Designing a nanobody against an IrrE N-terminal-like domain

A methionine at the very tip of the target chain marks one end of this binding site. From that short N-terminal loop, the surface runs across several strands to a helix bearing lysines. The target is an IrrE N-terminal-like domain-containing protein, possibly just one domain of it, and the binder is a 116-residue nanobody.

Target sequence: MDLLKVGGMTYNVVIQEHFKAYDDDRNLWGYCDYEQQIIYIRESLSEQKKKQVLVHELTHAILHEVGYKEQDEELVSRFSIGLHQVLKDNPTLTFQS

Starting nanobody: QVQLQESGGGLVQAGGSLRLSCVASGRTYNLKALVWFRQAPGKERKFVAAIERGDTNYAESVKGRFTISRDNAKNTVHLQMNSLKPEDTAVYYCHSNDLVKIKSYWGKGTQVTVSS

Here is the predicted structure of the unmutated complex.
């Protein structure tokens, strides 16, 4: 699945080095644009780090789509690290109905 | 090792139509979605339309005027653009991801110019 379905919305993922809608000089690794429904991931990161960034920005998207307009970045960061490990440890986890 | 090539751009008067094509070649088996973006001069790339397994999504600004479709036998995606407006003037890019390798692939773009 190359598009991410989040709460009935579809998010695109774009891997690129510079996020012109965001300050590139701050060494930011990722960004979730809720209006355009795009998750950005910095291209220069290792594959492992890109996966962690994807889970982090996906956490932002999930919270936004369920109605949290403001989000605690420390909570998102800690939760996404835990979620990423759960996904890695349980590669066959699905909830197909 | 994926190449995306757009075609079908050109100059058209407002109210007219164009049909863009994007052909994917190389190791395409991991490419599930094909996406159109566009970029006006001096502006950021913006999402236009996407297709994945027959599911389509459109930016609000093009909904009802643009139609994305896919020919899996030819690894080709089309964007039918009707009722074109000067605001649709941009370079149109074909895009896809390999989320196993966390890589984005882009075409070189095709220019669409809509005159008033």
């Amino acid at each position: 699945m190359d598009l991410l379905k989040v709460g009935g919305m579809t998010y695109n993922v774009v891997i690129q080095e510079h996020f012109k809608a965001y300050d590139d000089d701050r060494n930011l690794w990722g960004y979730c644009d809720y209006e355009q429904q795009i998750i950005y991931i910095r291209e220069s990161l290792s594959e492992q780090k890109k996966k962690q960034v994807l889970v982090h920005e996906l956490t932002h998207a999930i919270l936004h789509e369920v109605g949290y307009k403001e989000q605690d970045e420390e909570l998102v960061s800690r939760f996404s690290i835990g979620l990423h490990q759960v996904l890695k440890d349980n590669p066959t986890l699905t909830f197909q109905s | 090792q994926v190449q995306l090539q757009e075609s079908g751009g050109g100059l058209v008067q407002a109210g007219g139509s164009l049909r863009l094509s994007c052909v994917a070649s190389g190791r395409t088996y991991n490419l599930k979605a094909l996406v159109w973006f566009r970029q006006a001069p001096g502006k950021e790339r913006k999402f236009v339309a996407a297709i994945e397994r027959g599911d389509t999504n459109y930016a609000e600004s093009v909904k009802g005027r643009f139609t994305i479709s896919r020919d899996n036998a030819k690894n080709t995606v089309h964007l039918q653009m009707n009722s074109l407006k000067p605001e649709d003037t941009a370079v149109y890019y074909c895009h896809s991801n390999d989320l196993v390798k966390i890589k984005s692939y882009w075409g070189k773009g095709t220019q669409v110019t809509v005159s008033s």

Every structure here, and every verdict on whether binding improves, is computed rather than measured. Residues are numbered sequentially along each chain, not by an antibody scheme. Replacements are always in the nanobody, and each design is built on and compared with the running best, initially the starting sequence.

1. What happens with V35T, I102V and S104D together? Val35 in CDR1 grazes the target's Leu3 and Asn12. In CDR3, Ile102 rests against the target's Ile15, Lys50 and Lys51, while Ser104 hydrogen-bonds to the Ile15 backbone. The design scores far below the running best. It has no reliable pose, so the loss cannot be traced to any one replacement.

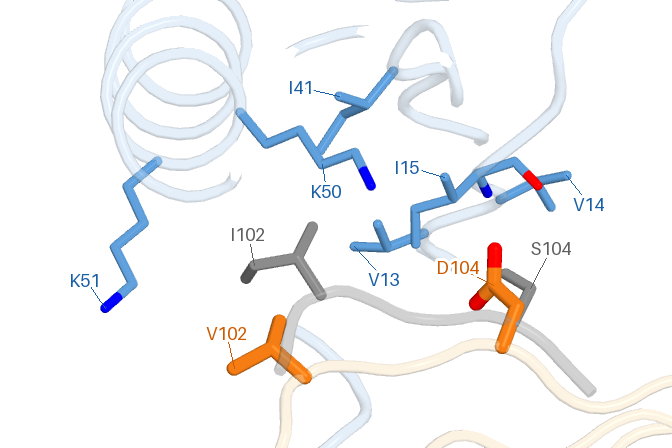
I102V and S104D overlaid on the earlier pose near the target's Ile15, Lys50 and Lys51, with old side chains gray, new ones orange and target residues blue. These views use one predicted model apiece and draw its polar contacts as dashes; the text goes by what most predictions agree on, which may be fewer bonds.

2. How does S104N fare alone? Ser104 lies against the target's Ile15 and bonds to its backbone. The replacement is predicted to bind more weakly. Asn104 keeps both interactions, but elsewhere the binder's Glu52 trades a hydrogen bond to the target's Asp2 backbone for a salt bridge with Lys5, and the binder's Val35 settles against Asn12. These shifts do not clearly explain the drop.

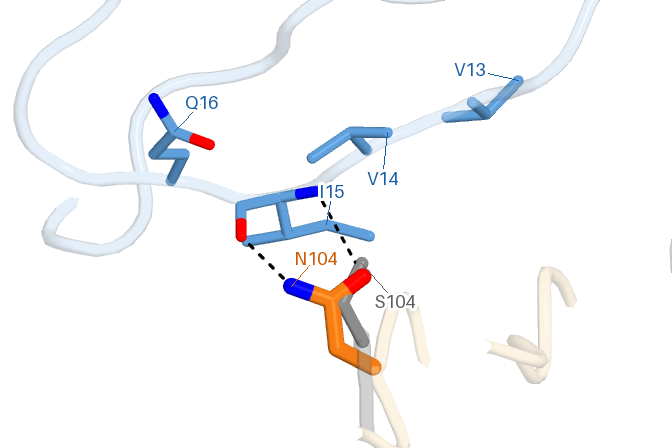
S104N beside the target's Val14, Ile15 and Gln16.

3. What about A33P, D55N and I102L? Ala33 in CDR1 touches the target's Asp2 and Leu3, Asp55 in CDR2 forms a salt bridge with Lys5, and Ile102 meets Ile15 and the helix lysines. The calculation strongly disfavors the combination and finds no convincing pose. Neutralizing Asp55 or constraining CDR1 with proline could each contribute, as could reshaping position 102.

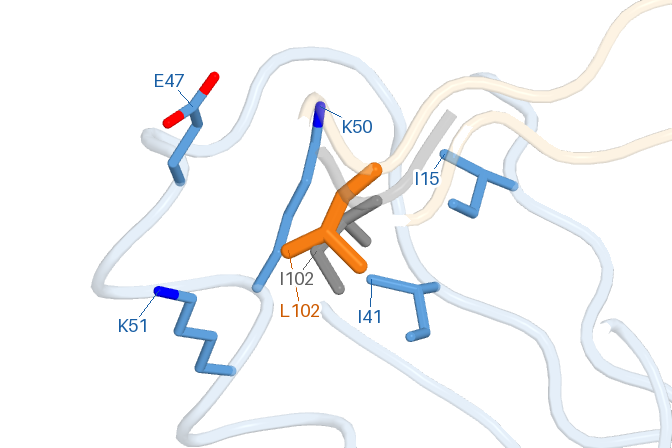
I102L near the target's Ile15, Lys50 and Lys51.

4. Where do L31K, K32Y and L99V lead? In CDR1, Leu31 brushes the target's Asp2 and Lys32 hydrogen-bonds to it through the backbone; Leu99 in CDR3 covers Met1 and Asp2. The set is predicted to be very damaging. Its placement is uncertain, but all three replacements border the target's N-terminus and may disturb the fit there.

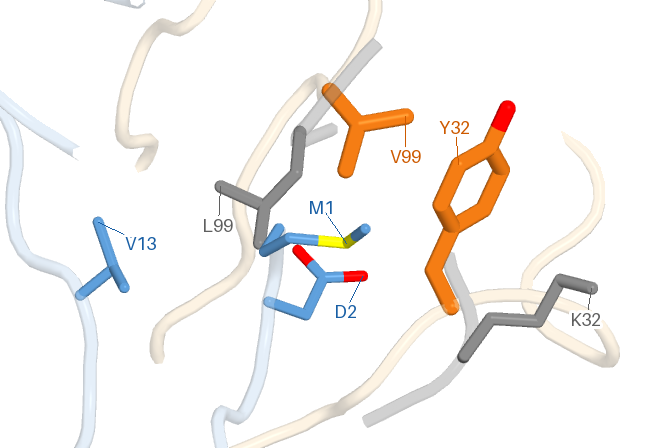
L99V and K32Y with the target's Met1, Asp2 and Val13.

5. What is the effect of E52Y with I102K? Glu52 in CDR2 bonds to the target's Asp2 backbone and touches Leu3, while Ile102 sits against Ile15, Lys50 and Lys51. Predicted binding is much weaker, with no dependable pose. A lysine facing two target lysines may be repelled, though the tyrosine could be just as responsible.

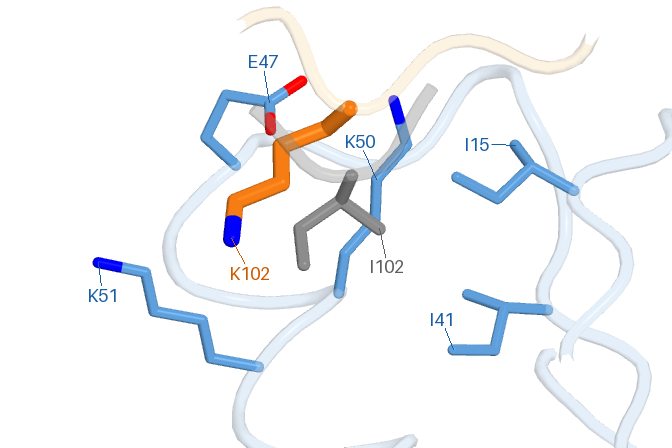
I102K near the target's Ile15, Lys50 and Lys51.

6. What does S104I do by itself? The small, polar Ser104 hydrogen-bonds to the backbone of the target's Ile15. This design falls far below the running best, and the model cannot place it with confidence. Isoleucine is branched and has no side-chain hydrogen-bonding group, which probably suits this exposed stretch of target backbone poorly.

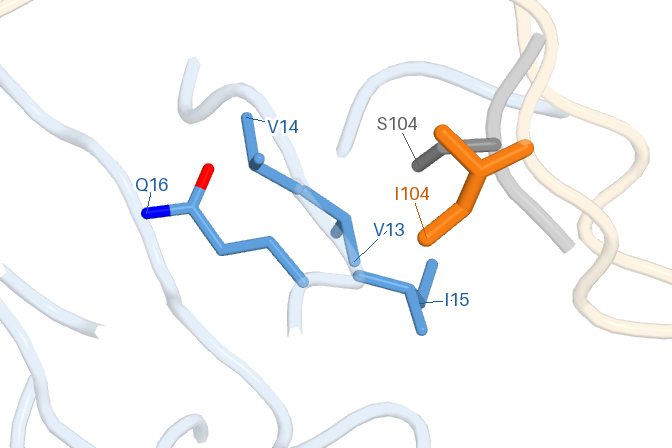
S104I overlaid on the earlier pose beside the target's Val14, Ile15 and Gln16.

7. How do A33S, D55S and N97F combine? Ala33 contacts the target's Asp2 and Leu3, Asp55 pairs with Lys5, and Asn97 in CDR3 bonds to the Val13 backbone. The calculation disfavors the trio. No trustworthy pose emerges; giving up the charge opposite Lys5 is one possible cost, but it is not tested separately.

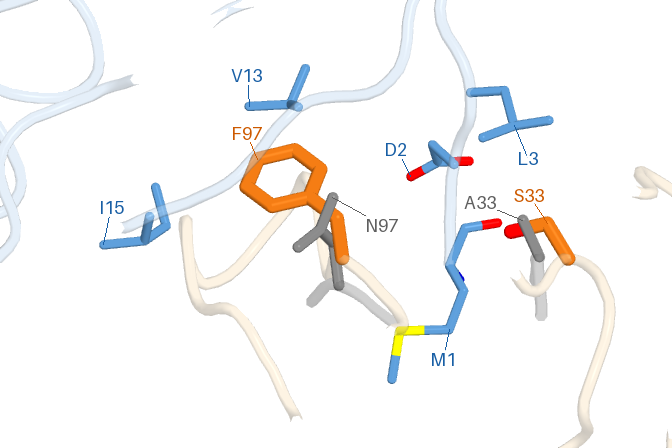
N97F and A33S with the target's Asp2, Leu3, Val13 and Ile15.

8. What comes of pairing L99V with S104N? Leu99 lies over the target's Met1 and Asp2, and Ser104 bonds to the Ile15 backbone. The pair is predicted to bind far more weakly, and its pose is unresolved. Since S104N alone costs less, the shorter valine probably adds to the loss, perhaps by covering the N-terminal loop less well.

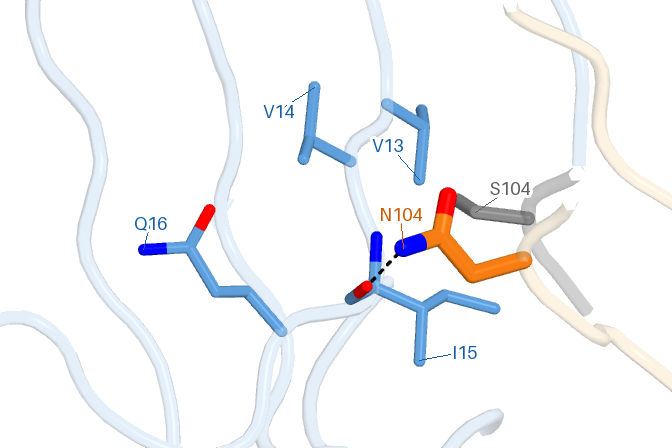
S104N next to the target's Val13, Val14 and Ile15.

9. How does the interface respond to N30S, K32N and L99K? Asn30 in CDR1 skims the target's Asp2, the Lys32 backbone bonds to that residue, and Leu99 touches both it and Met1. The outcome is a large predicted loss, without a credible pose. A lysine near Asp2 might look complementary, but any such attraction fails to carry this combination.

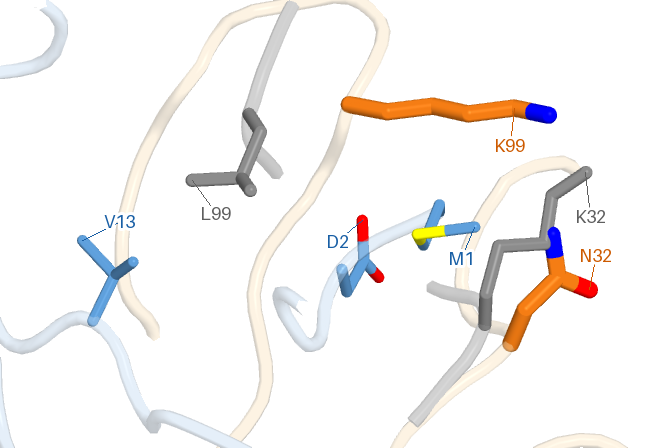
L99K and K32N overlaid on the earlier pose near the target's Met1 and Asp2.

10. What if CDR1 takes N30F and A33L? Asn30 makes only glancing contact with the target's Asp2, while Ala33 nestles against Asp2 and Leu3. The design scores below the running best. With the pose in doubt, crowding of the N-terminal loop by the larger side chains is only a guess.

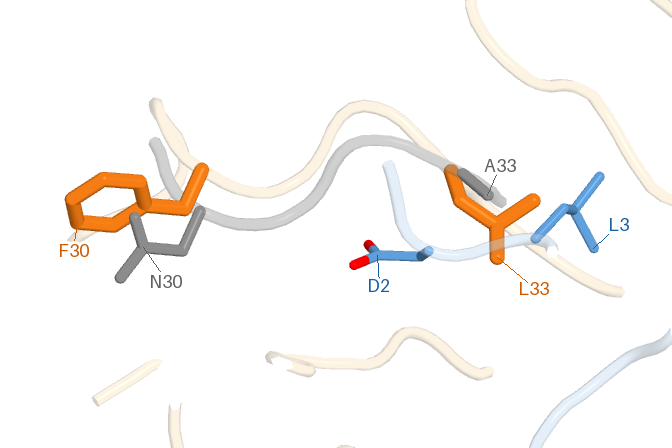
A33L and N30F beside the target's Asp2 and Leu3.

11. What do N97F and S104N do as a pair? Asn97 and Ser104 hydrogen-bond to the backbone of the target's Val13 and Ile15, respectively. The pair is predicted to bind more tightly and becomes the running best. Phe97 lies against Val13 and Ile15 and makes a backbone-to-backbone hydrogen bond with Asp2, while Asn104 retains the Ile15 bond. The binder's Val35 and framework Phe47 gain contacts with the target's Asn12 and Gln36; its Ile102 leaves Ile15, and Glu52 loses its Asp2 bond. Comparison with design 2 credits Phe97, probably for covering a hydrophobic patch, although design 7 shows that it does not help in every setting.

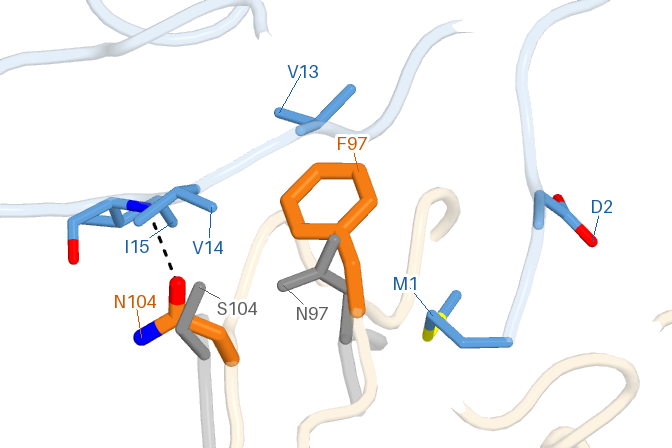
N97F and S104N with the target's Asp2, Val13 and Ile15.

12. How do A33S, D55E and V100E fare on this background? Ala33 now touches the target's Leu3, Asp55 pairs with Lys5, and Val100 in CDR3 just reaches Glu47 and Lys51. The calculation favors the set, and all three carry forward. Ser33 adds a hydrogen bond to the Met1 backbone while staying against Leu3, Glu55 preserves the salt bridge, and Glu100 remains peripheral. The new bond is a plausible contributor, but no replacement is isolated. Unlike design 7, this one keeps an acid opposite Lys5.

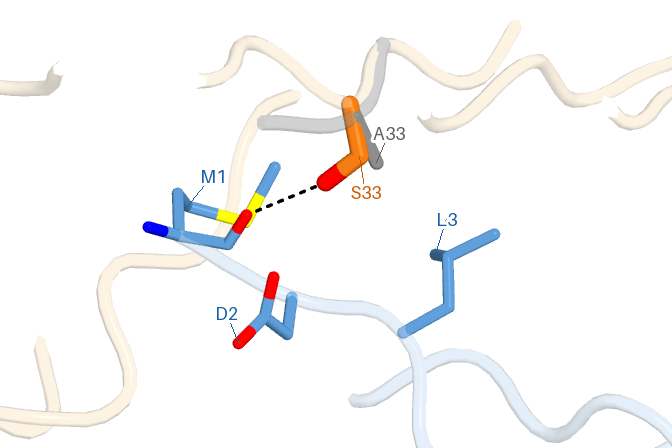
A33S beside the target's Met1, Asp2 and Leu3.

13. What does I102P change? Ile102 at this stage contacts the target's Glu47, Lys50, Lys51 and Leu54, all in the helix. Proline is predicted to be damaging. It keeps the other contacts but no longer reaches Leu54, and the binder's Glu100 gains a backbone hydrogen bond to Lys51. The compact ring may cover the helix less fully, or bend CDR3 unfavorably.

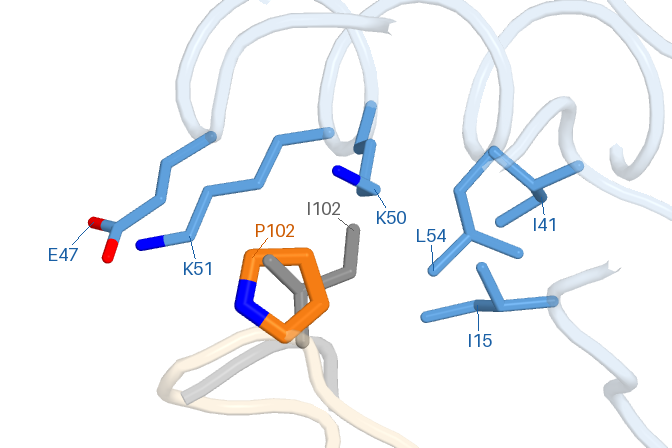
I102P against the target's Glu47, Lys50, Lys51 and Leu54.

14. What is the effect of D98S? Asp98 in CDR3 has only slight contact with the target's Met1. The replacement is predicted to be advantageous and joins the running best. Ser98 sits more closely against Met1. A small, neutral side chain is probably easier to accommodate beside methionine, and removing an acid may also ease repulsion from the target's nearby Asp2.

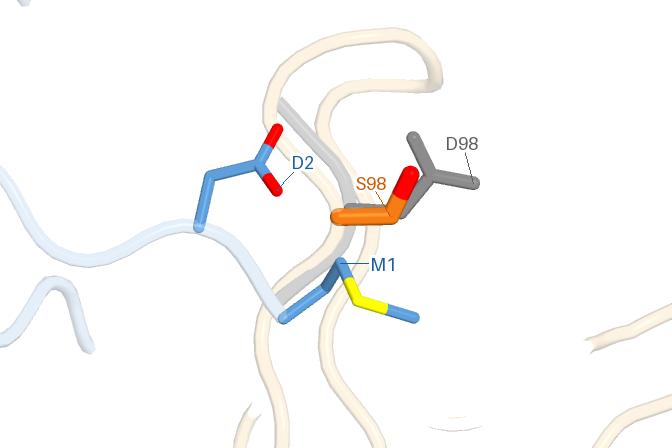
D98S next to the target's Met1 and Asp2.

15. What happens with S33L and V35I? Ser33 bonds to the target's Met1 backbone and touches Leu3, and Val35 leans on Asn12. The design scores far below the running best and cannot be reliably positioned. Leucine lacks the serine hydroxyl, and both replacements add bulk where room may be scarce.

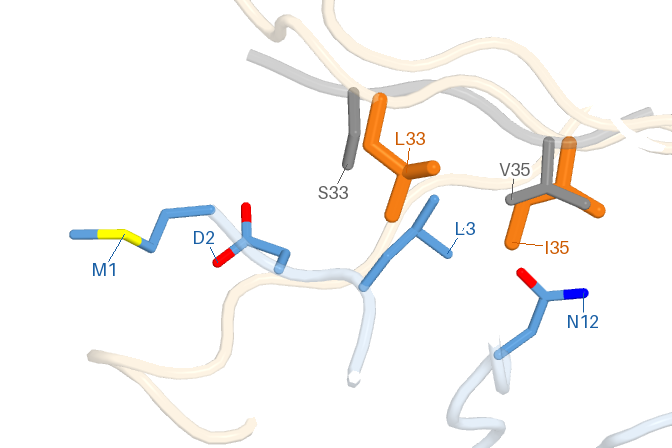
S33L and V35I with the target's Met1, Leu3 and Asn12.

16. And K32N with S33P? Lys32 now rests on the target's Met1, while Ser33 bonds to that residue's backbone. The calculation strongly disfavors this pair. Asn32 scarcely reaches Met1, and Pro33 touches Met1, Asp2 and Leu3 without the hydrogen bond. The binder's Ser96 gains contact with Met1 and its Glu52 escapes the like charge of Asp2, but Glu52 also loses a bond to the Leu3 backbone and Asn57 leaves Thr10. The lost interactions appear to outweigh the gains.

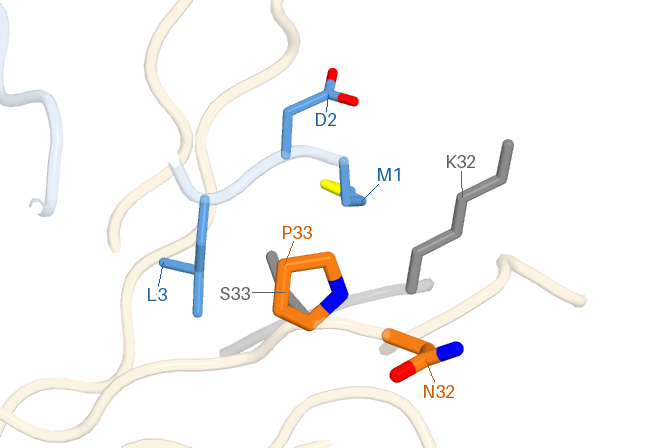
S33P and K32N beside the target's Met1, Asp2 and Leu3.

17. How do L31T and S96P affect the design? Neither Leu31 in CDR1 nor Ser96 at the base of CDR3 consistently touches the target. Predicted binding becomes much weaker, with no settled pose. Direct contacts do not explain this; the original residues may help hold the loops in shape.

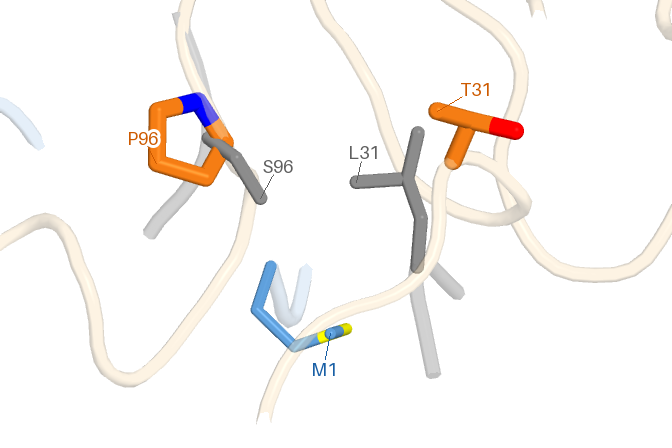
L31T and S96P overlaid on the earlier pose with the target's Met1.

18. What follows from N30K, E55Y and N104V? Asn30 has no lasting target contact, Glu55 pairs with the target's Lys5, and Asn104 bonds to the Ile15 backbone. The trio is predicted to be highly damaging, and its pose is uncertain. Tyrosine cannot form the salt bridge, and valine resembles the isoleucine of design 6, so either could be responsible.

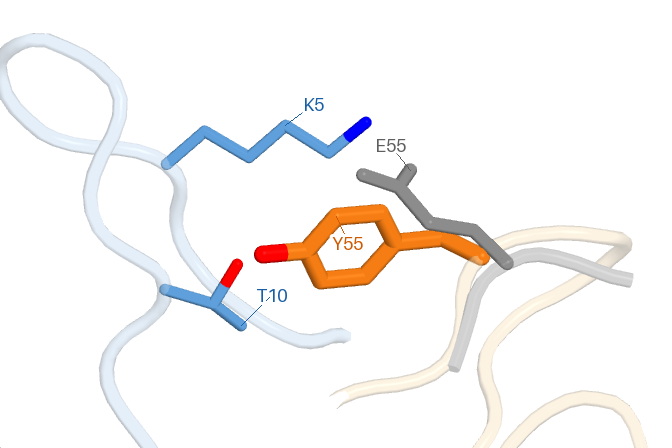
E55Y overlaid on the earlier pose near the target's Lys5 and Thr10.

19. What do N57Y, I102L and N104S bring? Asn57 in CDR2 touches the target's Thr10, Ile102 lies against Lys50 and Lys51, and Asn104 bonds to the Ile15 backbone. The design scores below the running best. Tyr57 extends to Leu3 while keeping Thr10, and Leu102 and Ser104 preserve their predecessors' interactions, so the contacts offer no clear explanation.

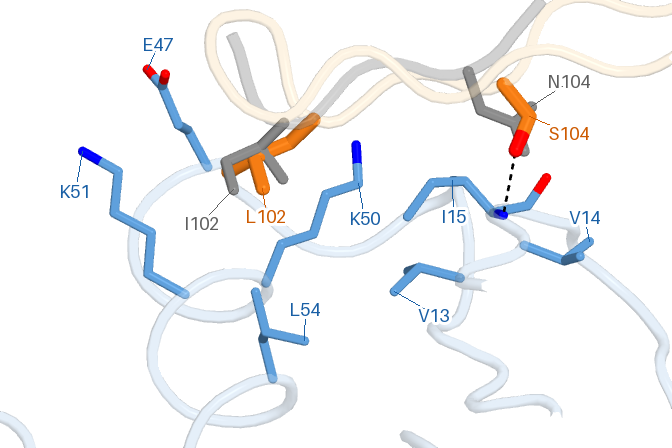
I102L and N104S with the target's Ile15, Lys50 and Lys51.

The overall best is design 14, carrying A33S, D55E, N97F, D98S, V100E and S104N. It scores far above the starting nanobody, and its predicted interface is moderately confident.

Final nanobody: QVQLQESGGGLVQAGGSLRLSCVASGRTYNLKSLVWFRQAPGKERKFVAAIERGETNYAESVKGRFTISRDNAKNTVHLQMNSLKPEDTAVYYCHSFSLEKIKNYWGKGTQVTVSS

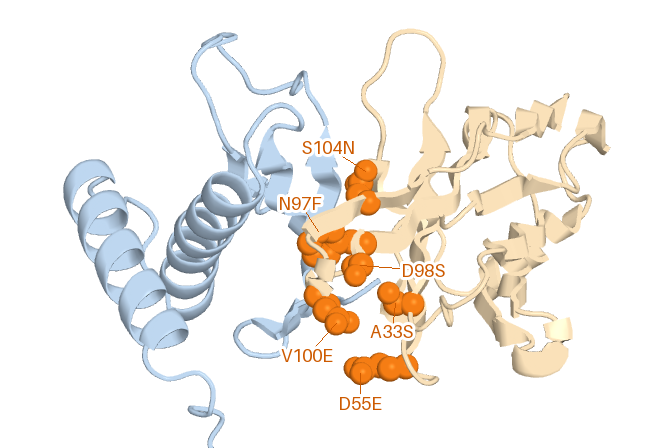
The final complex, with the target pale blue, the binder pale orange and side chains that differ from the start as orange spheres.

So what does this target want? Around its Met1, Asp2 and Leu3, the predictions favor small polar serines at binder positions 33 and 98, with Lys32 and Leu99 retained. Along its strands, they favor an aromatic Phe97 over Val13 and Ile15, an acid at 55 opposite Lys5, and a hydrogen-bonding side chain at 104 facing the Ile15 backbone, with asparagine succeeding only alongside Phe97. At the helix, they favor keeping Ile102 against Lys50 and Lys51. The binder's framework residues Phe37, Phe47 and Trp106 add aromatic contacts around the target's Asn12 and Val14, though they are never varied.

The predictions argue most directly against isoleucine at 104, proline at 102 and aspartate at 98. Designs with leucine or proline at 33, an uncharged residue at 55, or valine or lysine at 99 also fare poorly, but those replacements always come with others, so the case for avoiding them is less certain.